Reading a nanobody interface on a zinc-finger-containing protein

The surface this nanobody covers is made of helices, their adjoining loops and a short strand near the end of the target chain. The target is a zinc-finger-containing protein from Pseudomonadota, possibly just one domain of it. Every structure and every effect on binding described here comes from computation rather than experiment.

Target sequence: MPVPTACPYCEGPVALVNNREIYGREYGAWPYAYRCAPCDAMVGLHPATDLPLGTLANKQLRAARAVSKQLFHSVKDRFGFTRSQAYEWLALQMGIPKAECHFGWFDLERCAQAGAVCKEVRRG

Starting nanobody: EVQLVESGGGLVQAGGSLRLSCAASGSSVSSNVVGWYRQAPGKQRVVVASINPSGNTLYSNSVKGRFTISRDNAKNTVYLQMNSLKPEDTAVYYCWLLDDDGTSYWGQGTQVTVSS

A model of the two together, with the target as the first chain:
């Protein structure tokens, strides 16, 4: 993922911040985020790097990513997929390349699609 | 080389039954996730049913209660028993094997046509 230079919501500047500026104290071993404060848009970084974990996300998108990912992990755990198997399965269900199947990259539409396909299966 | 060969497709009236078979070679049905996808004309290939090495099964909501996946490890074969068939079950059915590295292998498909 490229380092963000402009907010996708307002086109304004994106700052690299310590997450204590967001939460009032540090969380995690690599406590940094890219943030657009007016939009409340943010994304964390891969540890020991300046590389973002995904695209910058406002509160709505972060919630959609979290909910759809929880549904996906439920399918993975209930069926006993490995991580690699679960992502191959999800990409197949969504009709997207496996290389694009990352919740940190999903927009609202892909989050909704991921949630829907996970709800359409059940353990036998 | 992993090969999957489906059989058992055909034309059947609504309410009828079919049993699909998938003979696997080059990999074991007992050690991998195996199952069935289907593709109706103009639509994406979607999961129907799968079974993992522990025997856990997964069904799409549209087929649960009507379809049963099973396997015979000695014959290295996966089955799909399809009961109470509906016209919306009309599709090409593909056998699918998913190894622990997340690589998919596919058969050529077998046509199932359910007439009203």
């Amino acid at each position: 993922m490229p380092v963000p230079t402009a907010c996708p919501y307002c086109e304004g500047p994106v700052a690299l911040v310590n997450n204590r500026e967001i939460y009032g104290r540090e969380y995690g071993a690599w406590p940094y985020a890219y943030r657009c404060a007016p939009c409340d848009a943010m994304v964390g970084l891969h540890p020991a790097t300046d590389l973002p974990l995904g695209t910058l996300a406002n509160k709505q998108l972060r919630a959609a990513r979290a909910v759809s990912k929880q549904l996906f992990h439920s399918v993975k755990d209930r069926f006993g997929f490995t991580r690699s198997q679960a992502y191959e399965w999800l990409a197949l269900q969504m009709g997207i390349p496996k290389a694009e199947c990352h919740f940190g990259w999903f927009d609202l539409e892909r989050c909704a699609q991921a949630g829907a396909v996970c709800k359409e299966v059940r353990r036998g | 080389e992993v090969q999957l060969v489906e059989s058992g497709g055909g034309l059947v009236q609504a309410g009828g039954s079919l049993r699909l078979s998938c003979a696997a070679s080059g990999s074991s049905v007992s050690s991998n996730v195996v199952g069935w996808y289907r593709q109706a004309p103009g639509k994406q290939r979607v999961v129907v049913a799968s079974i993992n090495p522990s025997g856990n099964t997964l069904y799409s909501n549209s087929v649960k209660g009507r379809f049963t996946i099973s396997r015979d490890n000695a014959k290295n074969t996966v089955y799909l028993q399809m009961n109470s068939l509906k016209p919306e079950d009309t599709a090409v059915y593909y056998c699918w094997l998913l190894d622990d590295d997340g690589t998919s292998y596919w058969g050529q498909g077998t046509q199932v046509t359910v007439s009203s």

Residues are numbered sequentially along each chain, not by an antibody scheme. Each round mutates the parent sequence, meaning the best binder so far, and is compared with it.

Q: In CDR3, binder Asp100 grazes target Thr82, Ser84 and Gln85, and binder Asp101 grazes target Ser84 and Lys98. Should D100T with D101L be a priority to make?

A: Yes, predicted binding rises, and both mutations enter the parent sequence. The new residues touch the same neighbors just as lightly, so contacts do not explain the gain. Shedding two negative charges may help.

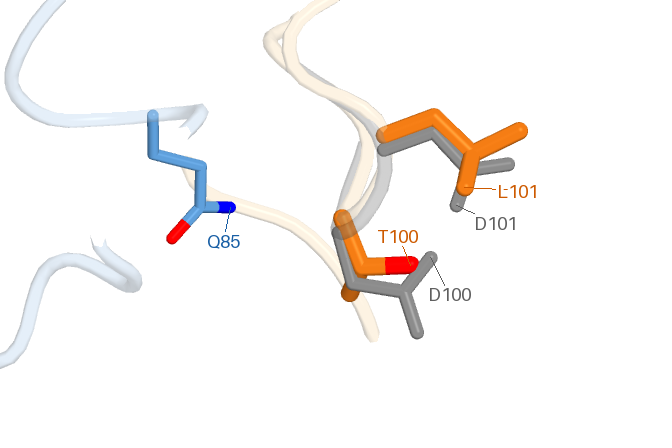
D100T and D101L beside target Gln85, with old side chains gray, new ones orange and target residues blue. Throughout, dashed lines are the polar contacts of just the one model drawn; a bond that most other predictions lack is treated as absent in the text.

Q: In CDR2, binder Leu58 rests on target Phe79, Phe81 and Val121. Binder Tyr59 pairs its backbone with that of target Arg122 and lies against target Gly124. Which way does binding move with L58Q and Y59N?

A: Steeply downward in the prediction, with no reliable bound arrangement. A polar amide probably suits the hydrophobic patch poorly, though either mutation could be responsible.

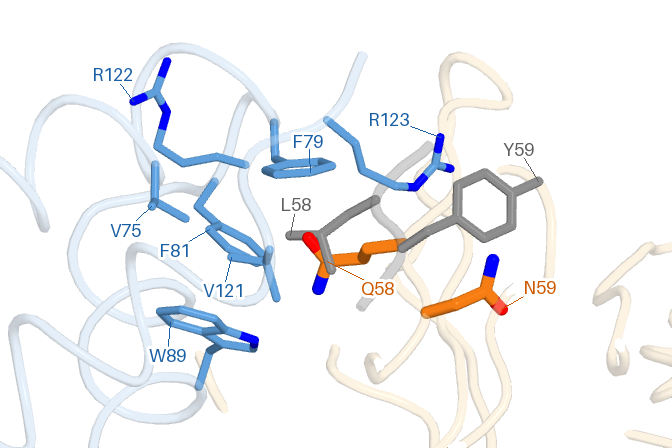
L58Q and Y59N among target Phe79, Phe81, Trp89, Val121 and Arg122.

Q: The backbones of binder Thr57, Asp99 and Gly102 hydrogen-bond to target Gly124, Gln85 and Lys98, respectively. Is binding gained or reduced with T57G, D99N and G102Y?

A: It is predicted to be greatly reduced, and the nanobody cannot be placed with confidence. Glycine might loosen CDR2, or tyrosine might crowd CDR3, but the effects cannot be separated.

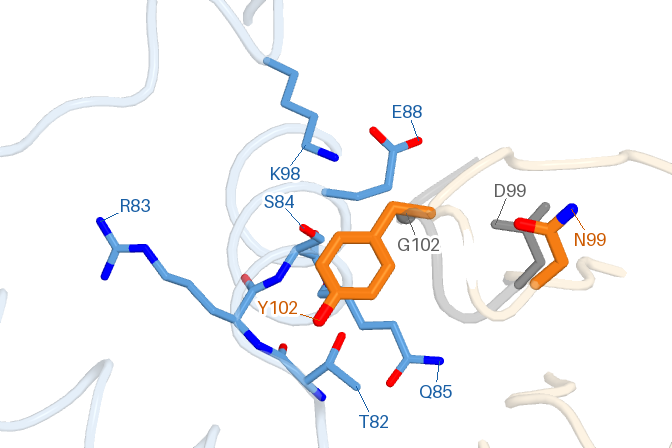
G102Y and D99N overlaid on the parent's pose, near target Ser84, Gln85, Glu88 and Lys98.

Q: Would G102R alone, replacing the glycine whose backbone bonds to target Lys98, hurt how this binder sticks?

A: Yes, it is predicted to hurt badly, leaving no convincing complex. Arginine might seem a good partner for nearby target Glu88, but there may be too little room here for its side chain.

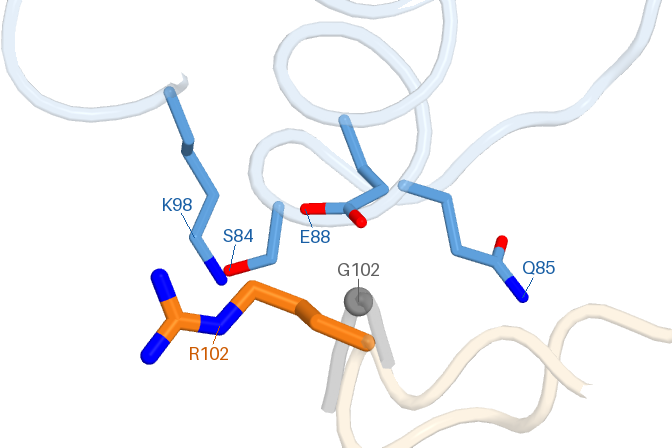
G102R with target Ser84, Gln85, Glu88 and Lys98.

Q: Binder Asn56 brushes target Arg78, Phe79 and Arg123, binder Leu58 sits on the hydrophobic patch, and binder Ser104 hydrogen-bonds to target Glu88. Imagine a version with N56K, L58F and S104P. How would its affinity compare?

A: Predicted affinity is far lower, with no dependable pose. Lysine could repel the target's arginines, phenylalanine could overfill the patch, and proline lacks serine's hydroxyl. Any of these may contribute.

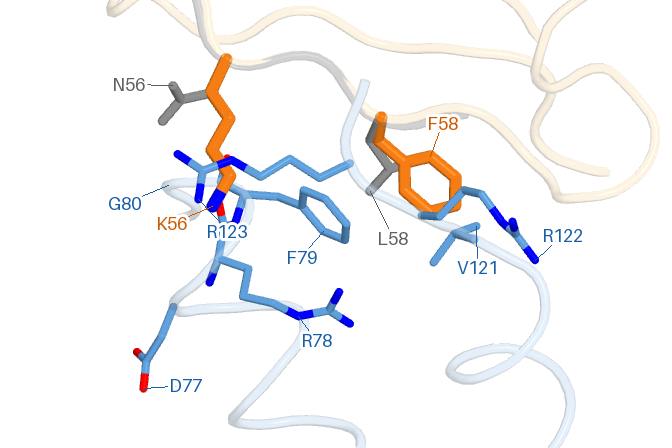
L58F and N56K overlaid on the parent's pose, near target Arg78, Phe79, Val121 and Arg123.

Q: Binder Asn56 only skims target Arg78, Phe79 and Arg123. Does N56T deserve priority?

A: Yes, predicted binding rises greatly, and the mutation is carried forward. Binder Thr56 now settles against target Phe79 and Arg123. Its branched side chain carries a methyl group, which probably meets the aromatic ring better than asparagine's amide does.

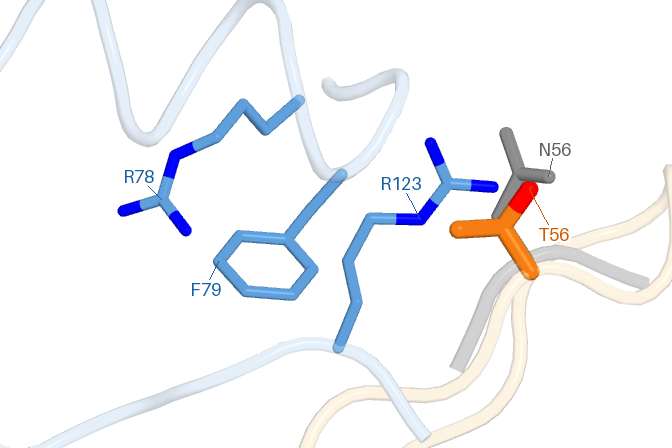
N56T with target Arg78, Phe79 and Arg123.

Q: Binder Leu98 lies against target Gln85 and Glu88, with a backbone bond to the former. Binder Gly102 and Ser104 bond to target Lys98 and Glu88, respectively. In which direction do L98A, G102S and S104G move binding?

A: Sharply downward, as computed, and the bound position becomes uncertain. The mutations remove packing surface at binder position 98 and a hydroxyl at 104 while adding a side chain at 102, all plausible costs.

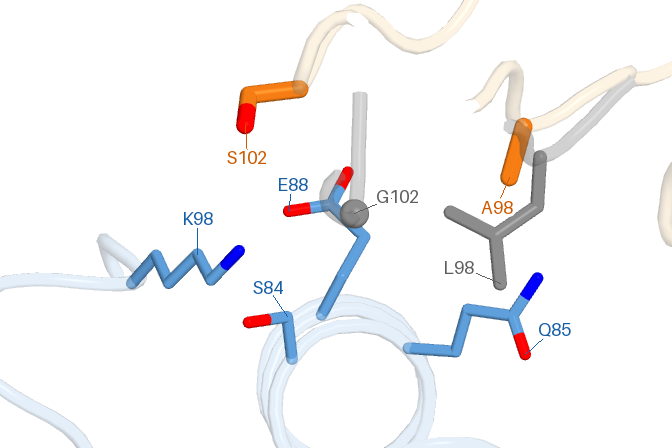
G102S and L98A overlaid on the parent's pose, near target Ser84, Gln85, Glu88 and Lys98.

Q: Binder Thr57 hydrogen-bonds to target Gly124, binder Leu58 contacts target Phe79, Phe81, Trp89 and Val121, and the backbone of binder Asp99 bonds to target Gln85. Is binding gained or reduced with T57Y, L58M and D99T?

A: Gained, by prediction, and all three join the parent sequence. Binder Tyr57 gives up the bonds to target Gly124 for glancing contact, while binder Met58 and Thr99 keep their predecessors' partners. Flexible methionine may fit the patch better, or losing another negative charge may help, but the contacts single out no cause.

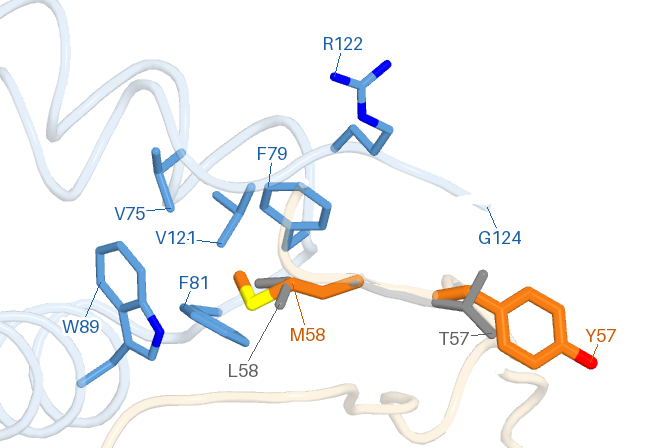
L58M and T57Y with target Phe79, Phe81, Trp89, Val121 and Gly124.

Q: The backbone of binder Thr100 now hydrogen-bonds to target Thr82. Would T100K hurt binding?

A: No real effect is predicted, so threonine stays. Lysine makes the same backbone bond, which suggests that this contact depends little on the side chain.

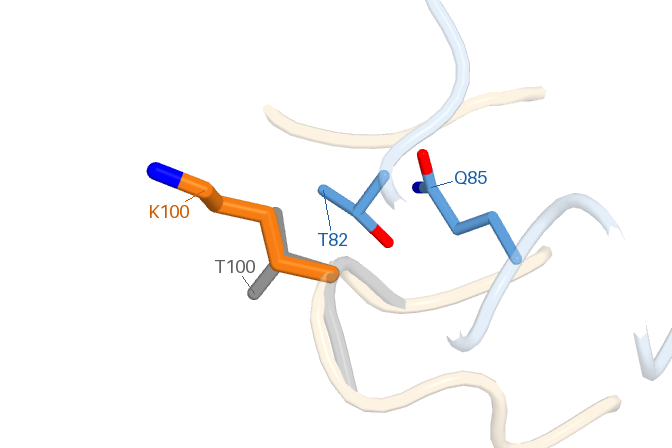
T100K with target Thr82 and Gln85.

Q: Binder Gly102 still bonds through its backbone to target Lys98. How would a version differing only by G102P compare in affinity?

A: Its modelled affinity is lower. Proline presses against target Ser84, Gln85 and Glu88, but the bond to target Lys98 disappears, as does the one from binder Thr100 to target Thr82. The rigid ring probably shifts the loop, costing more than the new packing returns.

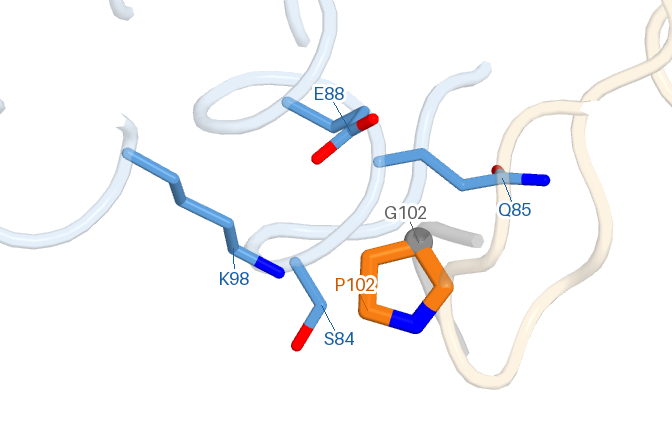
G102P with target Ser84, Gln85, Glu88 and Lys98.

Q: Binder Tyr59 pairs with the backbone of target Arg122 and touches target Gly124, while binder Leu98 leans on target Gln85 and Glu88. Should Y59F with L98D be prioritized?

A: No, predicted binding falls a long way, and no trustworthy pose emerges. Y59F removes only a hydroxyl, whereas L98D puts a negative charge beside target Glu88. The aspartate is the likelier culprit, though it is not tested alone.

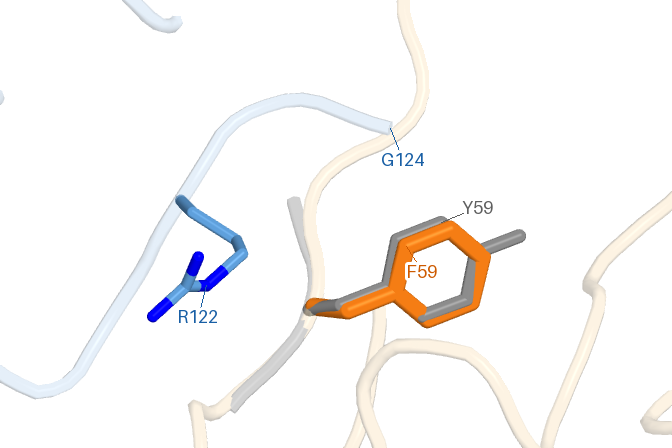
Y59F overlaid on the parent's pose, near target Arg122 and Gly124.

Q: Binder Thr99 reaches target Gln85 through a backbone hydrogen bond. Which way does T99V shift binding?

A: Neither way appreciably, in the prediction, and the parent sequence stands. Valine keeps the bond, and binder Thr100 gains some packing against target Thr82. Valine resembles threonine in shape, so the hydroxyl appears dispensable.

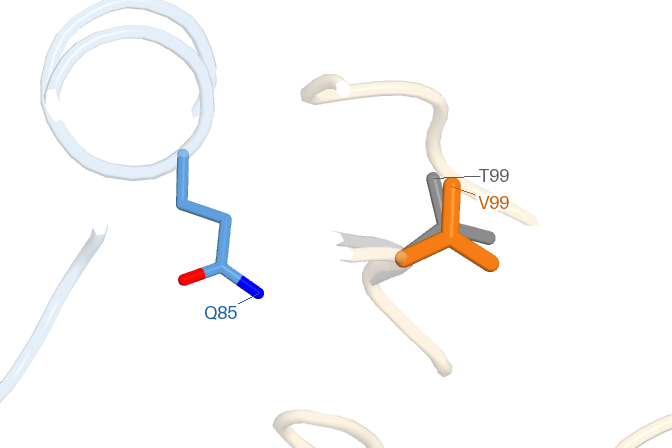
T99V beside target Gln85.

Q: Binder Asn52 hydrogen-bonds to the backbone of target Phe79, and binder Leu101 lightly touches target Ser84 and Lys98. Is binding gained or reduced with N52T and L101D?

A: Predicted binding is much reduced, with no clear placement on the target. Threonine may be too short to make asparagine's bond, and L101D restores a charge removed in the first round. Their shares of the loss are unknown.

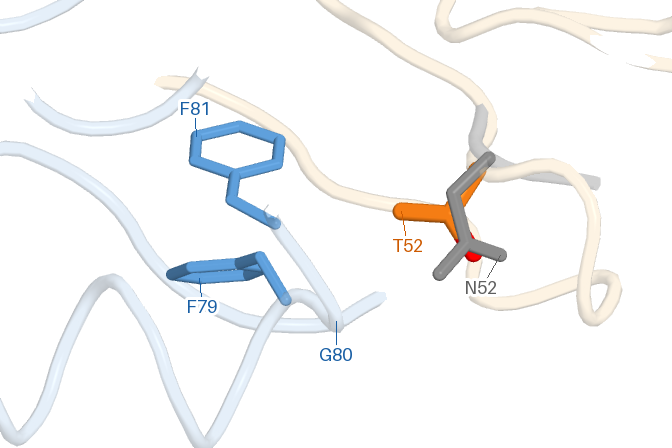
N52T overlaid on the parent's pose, near target Phe79, Gly80 and Phe81.

Q: In CDR1, binder Val33 sits against target Phe81. Would V33L hurt the binder's hold?

A: Yes, severe harm is predicted, and the complex is no longer reliably modelled. Leucine is also hydrophobic, but it is longer and branches differently, so this contact probably depends on a close fit.

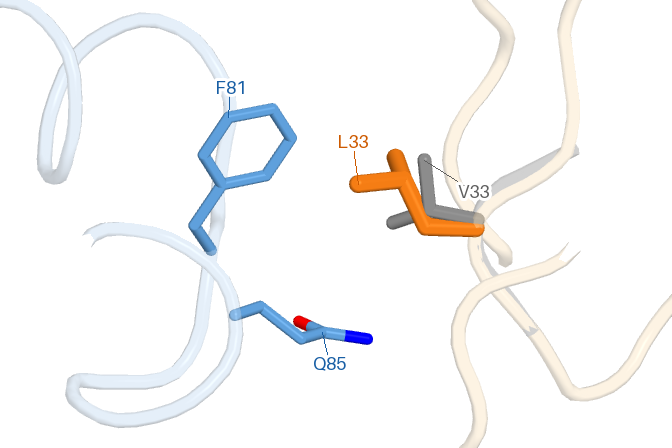
V33L with target Phe81 and Gln85.

Q: Picture a version with only G102N, at the glycine whose backbone meets target Lys98. How would its affinity compare?

A: It is expected to be far lower, without a credible pose. Arginine, proline and asparagine each lose as single mutations here, suggesting that the loop sits best with no side chain at this position.

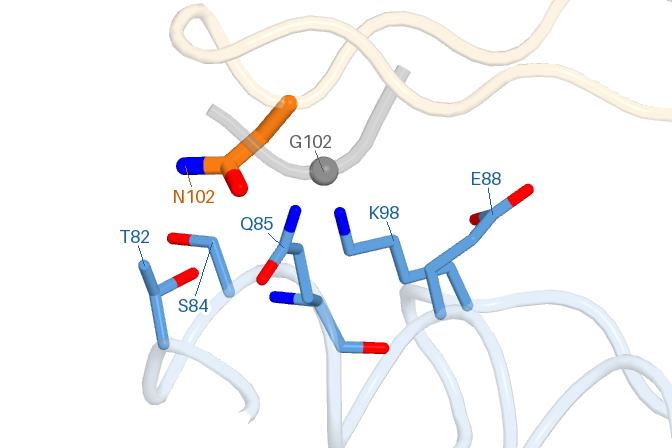
G102N overlaid on the parent's pose, near target Thr82, Ser84, Gln85, Glu88 and Lys98.

Q: Binder Leu98 contacts target Gln85 and Glu88, and binder Ser104 hydrogen-bonds to that same glutamate. Is L98M with S104P worth prioritizing?

A: No, predicted binding falls. Methionine keeps leucine's contacts, but proline only rests against target Glu88. Hydrogen bonds from binder Tyr37 to target Gln93 and from binder Gly102 to target Lys98 also vanish. Proline may be disturbing the loop, although methionine could contribute.

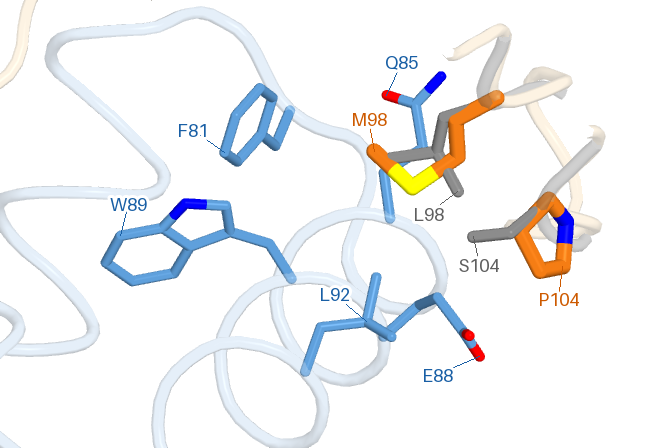
L98M and S104P with target Phe81, Gln85, Glu88, Trp89 and Leu92.

The best design overall comes from the eighth round and carries N56T, T57Y, L58M, D99T, D100T and D101L. Its interface is modelled with confidence, and its predicted binding is far better than that of the starting nanobody.

Final sequence: EVQLVESGGGLVQAGGSLRLSCAASGSSVSSNVVGWYRQAPGKQRVVVASINPSGTYMYSNSVKGRFTISRDNAKNTVYLQMNSLKPEDTAVYYCWLLTTLGTSYWGQGTQVTVSS

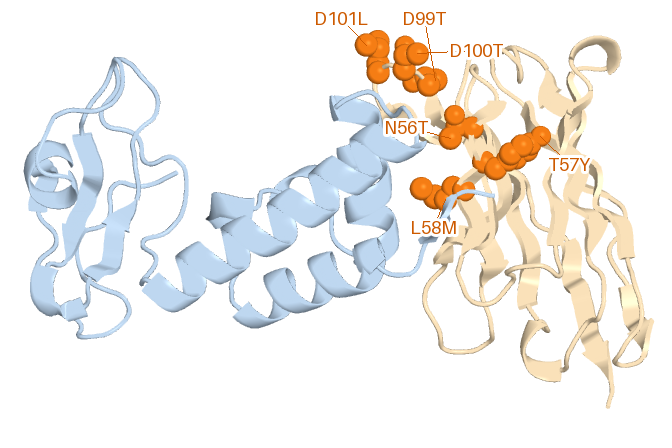
The whole final complex, with the target pale blue, the binder pale orange and side chains that differ from the start as orange spheres.

Around the target's hydrophobic patch of Phe79, Phe81, Trp89 and Val121, the predictions favor closely fitted side chains on the binder: valine rather than leucine at 33, threonine at 56, and methionine or leucine at 58. Binder Asn52 adds a hydrogen bond to the target backbone there. Along the target's terminal strand, the favored design keeps the backbone pairing of binder Tyr59 and the hydrogen bonds of binder Asn61. Binder Tyr37, Gln44, Val47, Trp96 and Trp106 cover target Leu92 and Gln93, though these binder positions, like 61, are never varied.

Against target Thr82, Gln85, Glu88 and Lys98, the predictions favor a CDR3 that bonds largely through its backbone, with leucine at 98, glycine at 102 and serine at 104. They lean toward replacing the run of aspartates at binder positions 99 to 101, and they tolerate valine at 99 and lysine at 100. The clearest things to avoid are a side chain at 102 and extra length at 33. Evidence from combined mutations also argues against a polar or aromatic residue at 58, a small or acidic one at 98, and proline at 104.